Engineer: The target is a PEPxxWA-CTERM sorting domain-containing protein from Bradyrhizobium: MNKSRLIALALMVLAFAGVTQRADAMVVTYNLSLTPTDGSPYSGSGLLTLDRPVAASGLDTIAAADITGLTFTIDGHTFGLGIPKFTLVTVQFLNGALYDITSSGFSTDNYVSLFTTAVYSYYDMHTGHGSNGVLTATLAATPAVPEPSTWAMLILGFAAVGFMAYRRRNAPAAA

The starting nanobody, numbered sequentially like the target, is: EVQLVESGGGVVQPGGSLRLSCVASRIIFRLEDMAWYRQTPGNQRDWLATIILGDLTNYADSVKGRFTVSRDNAKNTVYLQMNSLRPEDTALYYCRDFIRQYWGQGTLVTVSS

The predicted pose of the binder on its target:
């Protein structure tokens, strides 16, 4: 009787242990969007990764040591840290929202450049393609560490209490 | 209002050198991308060189090794150093602000013997 309950308890403990392992290895990811305001069809996207959360209030200037990644992709071109000829000057958030990413770079194609602040400017000298617009950031959902469902934990708890109550009712009477 | 003013053009002999200047009236160049273009008689405007944040540069193949773009942020000035000039470099030379899409009025360079 009870190997199944031991397995269930072990699974519950493993699920609980998994939930508690996130605090010290945090990676905070923002999805970046380059949205044209000049009628251009060329929009872009990007990623900003930090090793700490952004302050919820006030101006937060992110130290270079806290920035673990920055990339942009627009019109098939990639820019960012790790690409030669890219400069990052500052990353700032105000009241938890992106305020400024001042950067500039060339793609691997020397004819293609991107400039950012709170706005952006993209230009490709080969094609004449370009766009100008706004740069925004949205906090990305963290990859799910499976939280045990509150419902699953409640169901398991009620089942355990109910089983223990059932055992007491059905225990053989002492002679 | 932002204005771009090119200067330093003139007449030189083949093999000569000129340095062009571009002044922006109020803009911090370290935060913006600037480029040089030229327009030869009867032709369309050609891109020559770009300088971006961190003083990183790129050049069109036609001028690599002969032209150098640089910046002095204290003077809010961008330069184009042109060496080993050829008659085909004769053109009206412009600087451009990519973010604001402004052009200067141009400075004329004539390379003739």
């Amino acid at each position: 009787m009870n190997k199944s309950r031991l397995i269930a308890l072990a699974l519950m403990v493993l699920a609980f242990a998994g939930v508690t392992q996130r605090a010290d290895a945090m990676v905070v990811t923002y999805n970046l969007s380059l949205t044209p305001t000049d009628g251009s069809p060329y929009s872009g996207s990007g990623l900003l990764t930090l090793d700490r959360p952004v302050a919820a209030s006030g101006l937060d200037t992110i130290a270079a040591a806290d920035i673990t990644g920055l990339t942009f992709t627009i019109d098939g071109h990639t820019f960012g840290l790790g690409i030669p000829k890219f400069t990052l000057v500052t990353v700032q958030f105000l009241n938890g929202a992106l305020y400024d990413i001042t950067s500039s770079g060339f793609s691997t194609d020397n004819y293609v450049s991107l400039f950012t602040t709170a706005v952006y400017s993209y230009y490709d000298m080969h094609t004449g393609h370009g766009s100008n617009g706004v740069l925004t950031a949205t906090l990305a959902a963290t990859p799910a560490v499976p939280e045990p469902s509150t419902w699953a934990m409640l169901i398991l708890g009620f089942a355990a209490v109910g089983f223990m109550a059932y055992r007491r009712r059905n225990a053989p009477a002492a002679a | 209002e932002v204005q771009l003013v090119e200067s330093g053009g003139g007449v030189v002999q083949p093999g000569g050198s000129l340095r062009l200047s571009c002044v922006a009236s109020r803009i911090i160049f370290r935060l913006e991308d600037m480029a040089w273009y030229r327009q030869t008689p009867g032709n369309q405007r050609d891109w020559l060189a770009t300088i971006i944040l961190g003083d990183l540069t790129n050049y069109a193949d036609s001028v690599k090794g002969r032209f150098t773009v640089s910046r002095d942020n204290a003077k809010n000035t961008v330069y184009l150093q042109m060496n080993s000039l050829r008659p085909e470099d004769t053109a009206l030379y412009y600087c451009r602000d990519f973010i604001r899409q402004y052009w200067g009025q141009g400075t004329l360079v004539t390379v003739s013997s």

All structures and binding changes here are computed predictions, not measurements.

Is N58K+F98Y+I99T harmful or helpful to the complex?

Analyst: Very harmful, the prediction says. No reliable pose emerges. In the starting binder, CDR2's N58 hydrogen-bonds to target K85 and the N110 backbone, while CDR3's F98 and I99 lie against target Y123, M125 and F115. Lysine might repel K85, but the mutations' effects can't be separated.

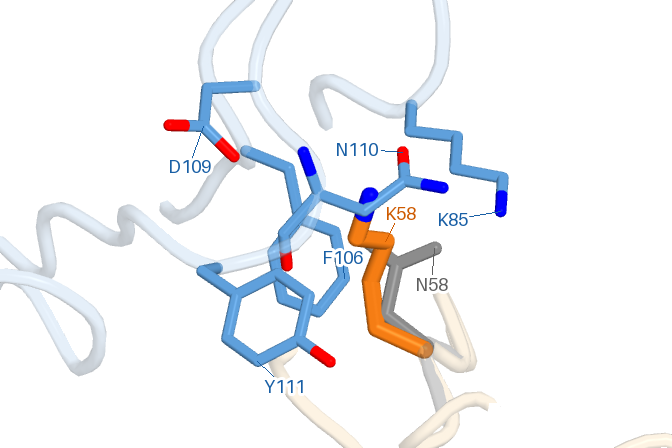
N58K overlaid on the earlier pose near target K85, F106 and N110, with the old side chain gray, the new orange and target residues blue. Only one of the repeated predictions is pictured each time, with dashes for its possible hydrogen bonds; the text goes by what most predictions agree on, which may be fewer bonds.

Engineer: Following G54H+L56I, how does the binder compare with the running best, still the starting design?

Analyst: It is predicted to bind far worse, with no dependable pose. In CDR2, G54 grazes target T87, and L56 rests against target K85 and F86. Histidine's bulk or isoleucine's branching near the backbone may distort this loop.

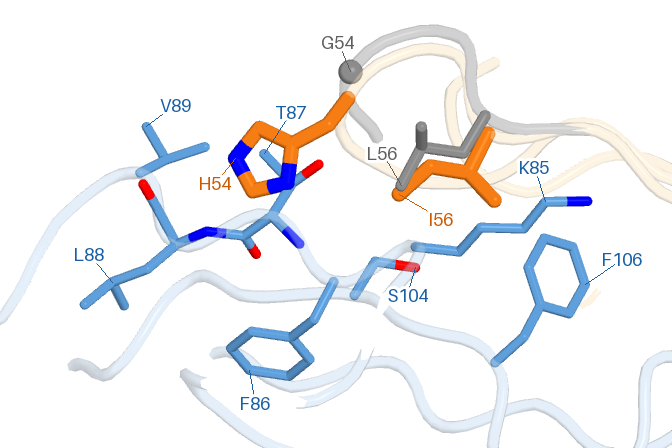
G54H+L56I overlaid on the earlier pose near target K85, F86 and T87.

Engineer: I would like to know how F98M+I99V compares in affinity.

Analyst: It outperforms the running best in the prediction and replaces it. M98 keeps the contacts with target Y123 and M125 and adds a backbone hydrogen bond to target S121, which binder Q101 now also bonds to. V99 still meets target F115. Slimmer hydrophobic side chains may let CDR3 settle against the target strand.

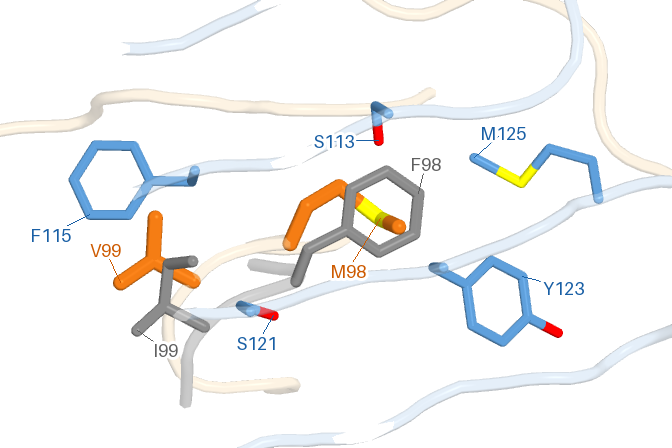
F98M+I99V with target F115, S121, Y123 and M125.

Engineer: Does T50I+Q101D undermine what the running best does well?

Analyst: No, it builds on it in the prediction, and both mutations carry forward. In CDR2, I50 keeps target F106 and reaches target M125, which binder M98 releases. D101 gives up the bond to target S121 and only brushes Y123. However, the backbones of binder M98 and V99 now bond to target Y123 and S121 respectively, and binder R96 meets Y123. This CDR3 rearrangement may explain the gain.

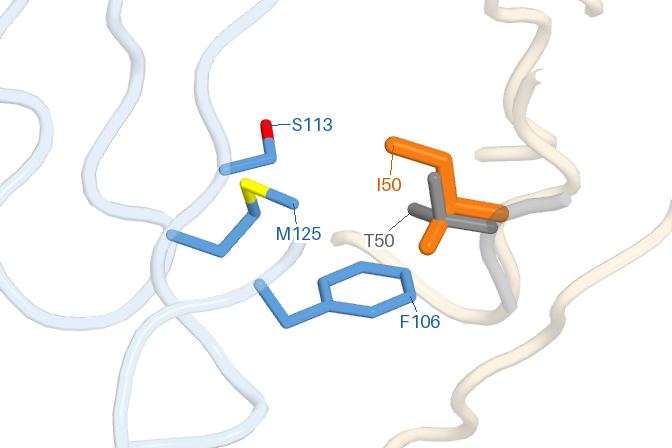
T50I with target F106 and M125.

Engineer: Would you keep F29S+E32Y+I50T or drop it?

Analyst: Keep it; predicted binding improves, making this the running best. CDR1's position 29 has no steady contact before or after. Y32 meets target F115 as glutamate did, and an aromatic ring plausibly suits that neighbor better. Restored T50 keeps target F106 but loses M125. Binder L53 gains contact with target S103, while binder V99 loses its bond to S121. No mutation can claim the gain alone.

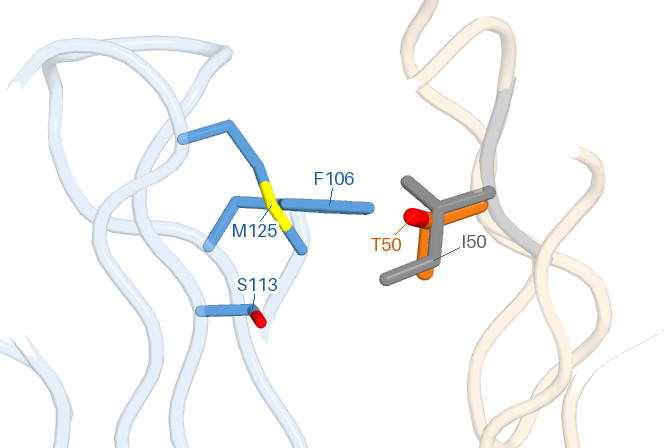
I50T with target F106 and M125.

Engineer: Does Y32E+N58D+M98F harm or help the complex?

Analyst: It does great harm to predicted binding. E32 and F98 restore starting residues and their contacts. D58 forms a salt bridge with target K85 but loses asparagine's hydrogen bonds to target N110, and the backbone bond from binder D61 to target Y111 disappears. Aspartate lacks the amide's hydrogen donor, which may matter, though the reversions could also contribute.

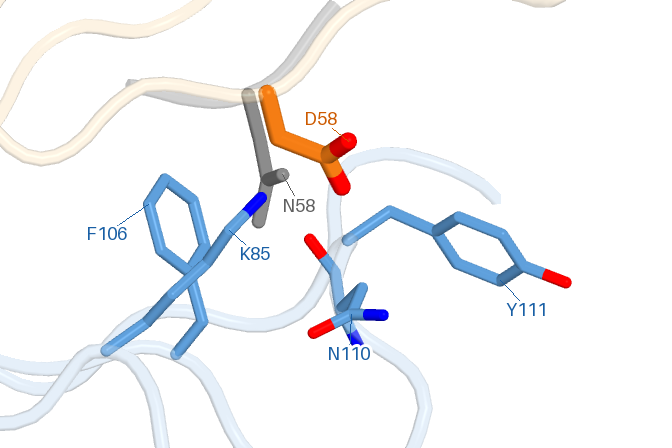
N58D with target K85, F106, N110 and Y111.

Engineer: After N58Q+V99Y, how does binding compare?

Analyst: It is predicted to be much weaker. Q58 retains only target F106, losing the bonds to K85 and N110, so the amide's reach seems to matter. Y99 adds target T117 to its F115 contact, but binder D61 and M98 lose their backbone bonds to the target.

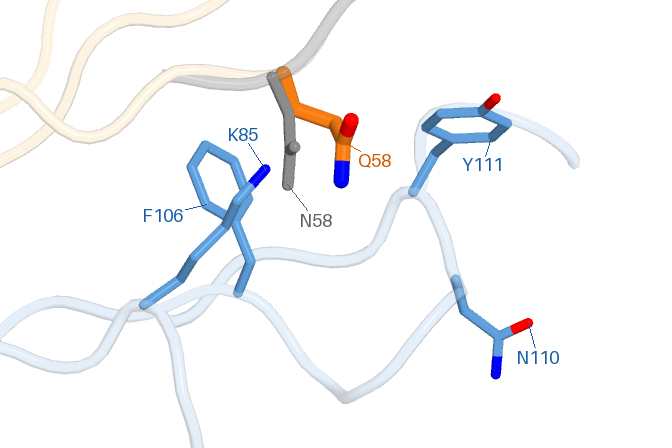
N58Q with target K85, F106 and N110.

Engineer: How does D33G+N58I compare in affinity?

Analyst: It falls far short in the prediction, and no convincing pose forms. CDR1's D33 normally hydrogen-bonds to target S104 and touches F115, while binder N58 bonds to target K85 and N110. Neither glycine nor isoleucine can supply side-chain hydrogen bonds, a likely reason.

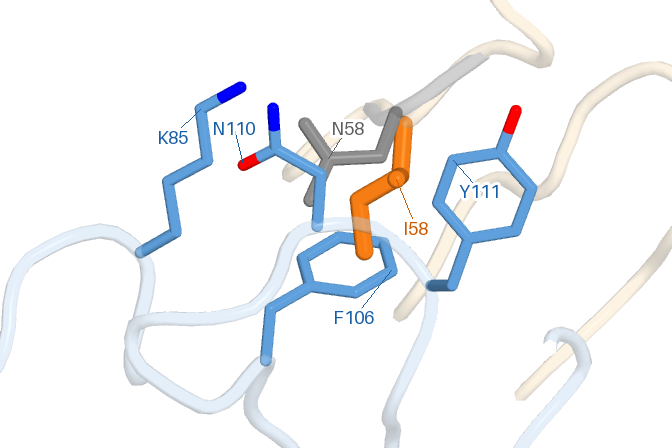
N58I overlaid on the earlier pose near target K85, F106 and N110.

Engineer: Does Y32Q+R96W undermine the running best?

Analyst: Yes, predicted binding weakens. Q32 still touches target F115, and CDR3's W96 meets target Y123 as arginine did. Binder L53 loses target S103. Such similar contacts explain little, though giving up the ring at 32 or the charge at 96 may matter.

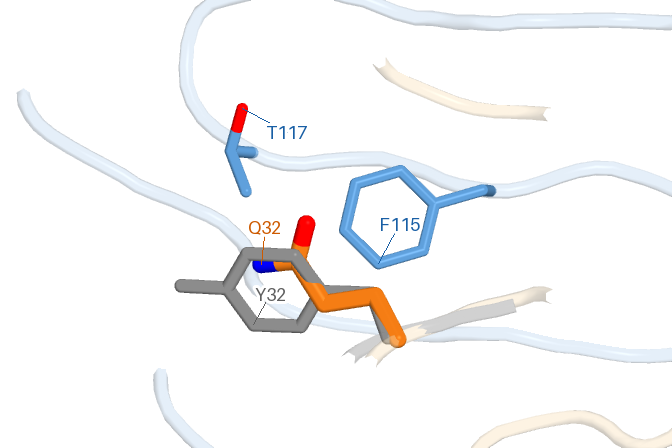
Y32Q with target F115 and T117.

Engineer: Would you keep or drop L53F+L56F+N58H?

Analyst: Drop it; predicted binding suffers badly, with no trustworthy pose. Binder L53 normally nestles among target T87, S103, S104 and F115, its backbone bonding to T87. Rings replacing it, L56 and N58 may overcrowd CDR2's face against the target.

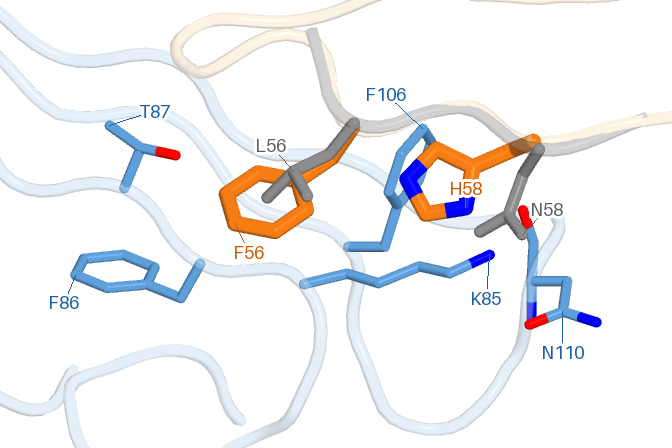
L56F+N58H overlaid on the earlier pose near target K85, F86, F106 and N110.

Engineer: Is Y32T+T57Q helpful or harmful?

Analyst: Harmful, by the prediction. T32 still meets target F115, CDR2's Q57 keeps threonine's backbone bond to target K85, and binder Y37 gains contact with target M125. The contacts don't explain the decline, though it fits a preference for tyrosine at 32.

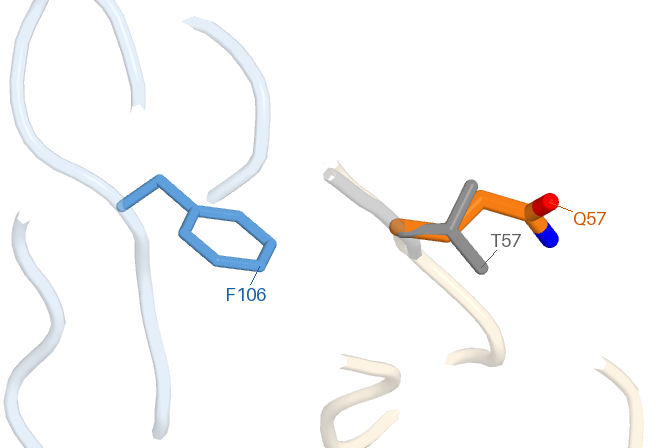
T57Q with target F106.

Engineer: With G54D+L56P, how does binding compare with the running best?

Analyst: It is expected to be far worse, and the pose is unresolved. Aspartate adds bulk and charge where glycine skims target T87. Proline replaces the leucine against target K85 and F86 and constrains the backbone. Either could reshape CDR2.

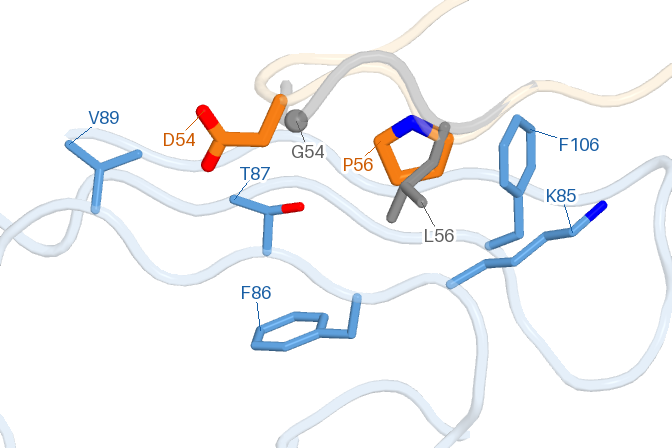
G54D+L56P overlaid on the earlier pose near target K85, F86 and T87.

Engineer: I would like to know where T50V+G54D stands in affinity.

Analyst: Far below the running best in the prediction. V50 touches target F106 and M125, as isoleucine did in an improved design, which points suspicion at D54. Aspartate now presses against target T87, while binder L53 loses its contact and backbone bond there, and binder N58 loses its bond to target K85. The added side chain probably displaces the loop.

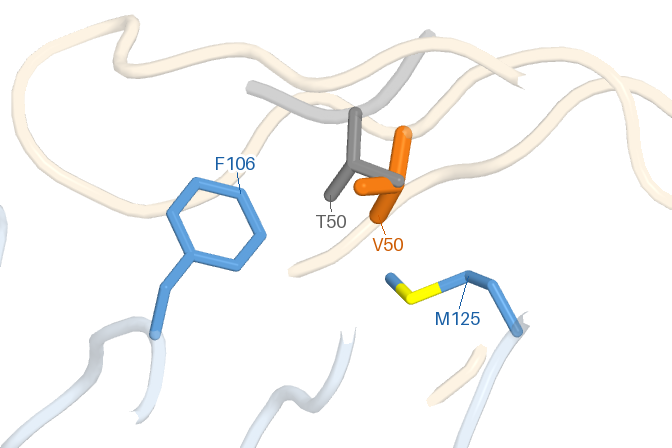
T50V with target F106 and M125.

Engineer: Does L56H+R96I undercut what the running best does well?

Analyst: Yes, modelled binding declines. H56 keeps target K85, trades F86 for F106 and gains a hydrogen bond to T87. I96 loses arginine's contact with target Y123. The new bond apparently can't offset the lost packing.

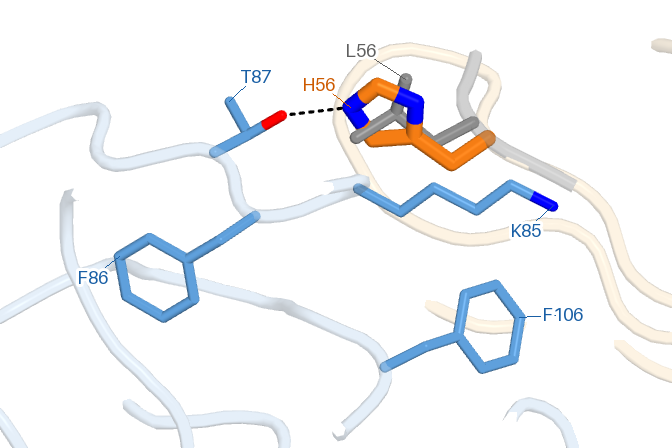
L56H with target K85, F86, T87 and F106.

Engineer: Would you keep I52P+L53A or drop it?

Analyst: Drop it; predicted binding falls sharply, and no credible pose remains. CDR2's I52 covers target S104, G105 and F106, where the glycine likely leaves room for a bulky partner. Proline and alanine strip hydrophobic bulk from this patch and L53's neighboring site, and proline may also bend the loop.

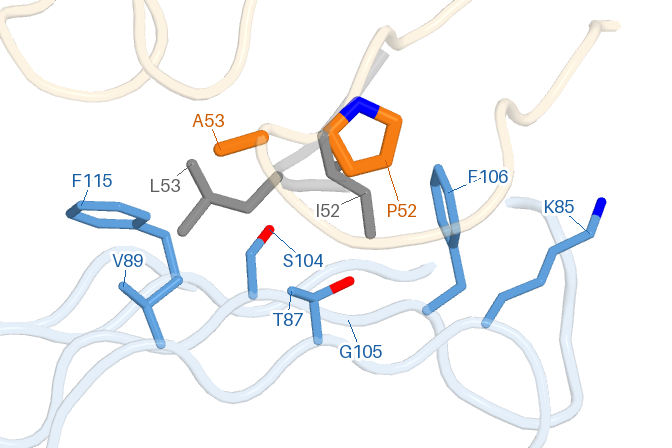
I52P+L53A overlaid on the earlier pose near target T87, S104, G105 and F106.

Engineer: Is L56T+T57H harmful or helpful to the complex?

Analyst: Strongly harmful, as modelled. T56 keeps target K85 but swaps F86 for F106, and H57 preserves the backbone bond to K85. Binder L53 loses target T87, backbone bond included, and S103. Leucine at 56 may help hold its neighbors in place.

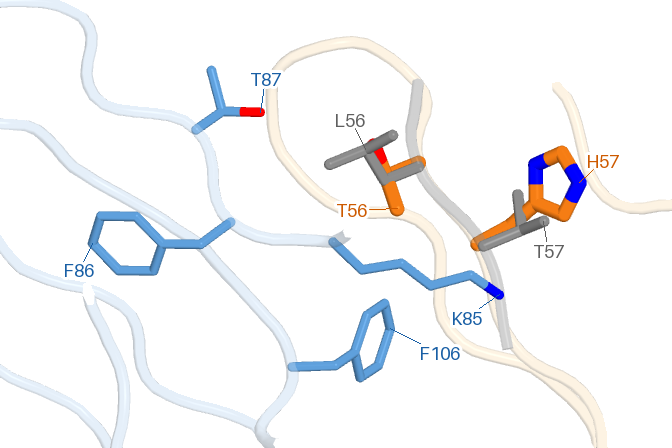
L56T+T57H with target K85, F86, T87 and F106.

Engineer: Which design is best overall?

Analyst: The one from the fifth step, carrying F29S+E32Y+F98M+I99V+Q101D. It has a confidently modelled interface and is predicted to bind far better than the start: EVQLVESGGGVVQPGGSLRLSCVASRIISRLYDMAWYRQTPGNQRDWLATIILGDLTNYADSVKGRFTVSRDNAKNTVYLQMNSLRPEDTALYYCRDMVRDYWGQGTLVTVSS

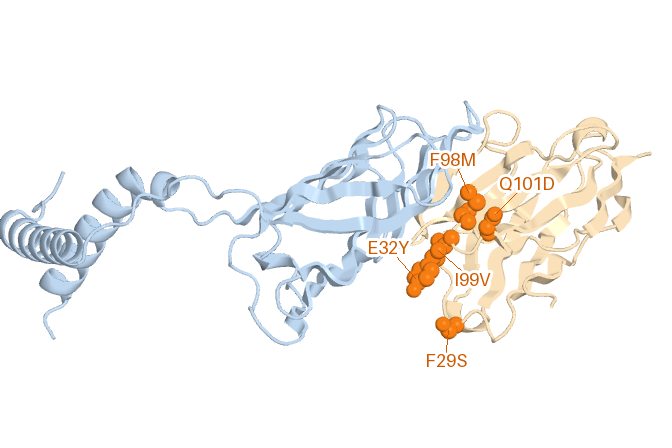
The final complex, with the target pale blue, the binder pale orange and side chains that differ from the start as orange spheres.

Engineer: What does this target want from a binder?

Analyst: The predictions favor a largely unchanged CDR2: aliphatic I52, L53 and L56 against target K85 to T87 and S103 to F106, glycine at 54, and backbone bonds from 53 and 57. They favor asparagine at 58, whose short amide links target K85 and N110. Position 50 accepts threonine or isoleucine.

Around target F115, they favor binder Y32, a compact V99 and D33, which also bonds to target S104. Binder R96 and flexible M98 meet target Y123, while framework W47 and D61 engage target Y111.

They argue against side chains at 54, prolines or added rings in CDR2, and replacing L56 or N58, even when a new salt bridge or hydrogen bond appears. Since mutations always come in combination here, each preference is an inference.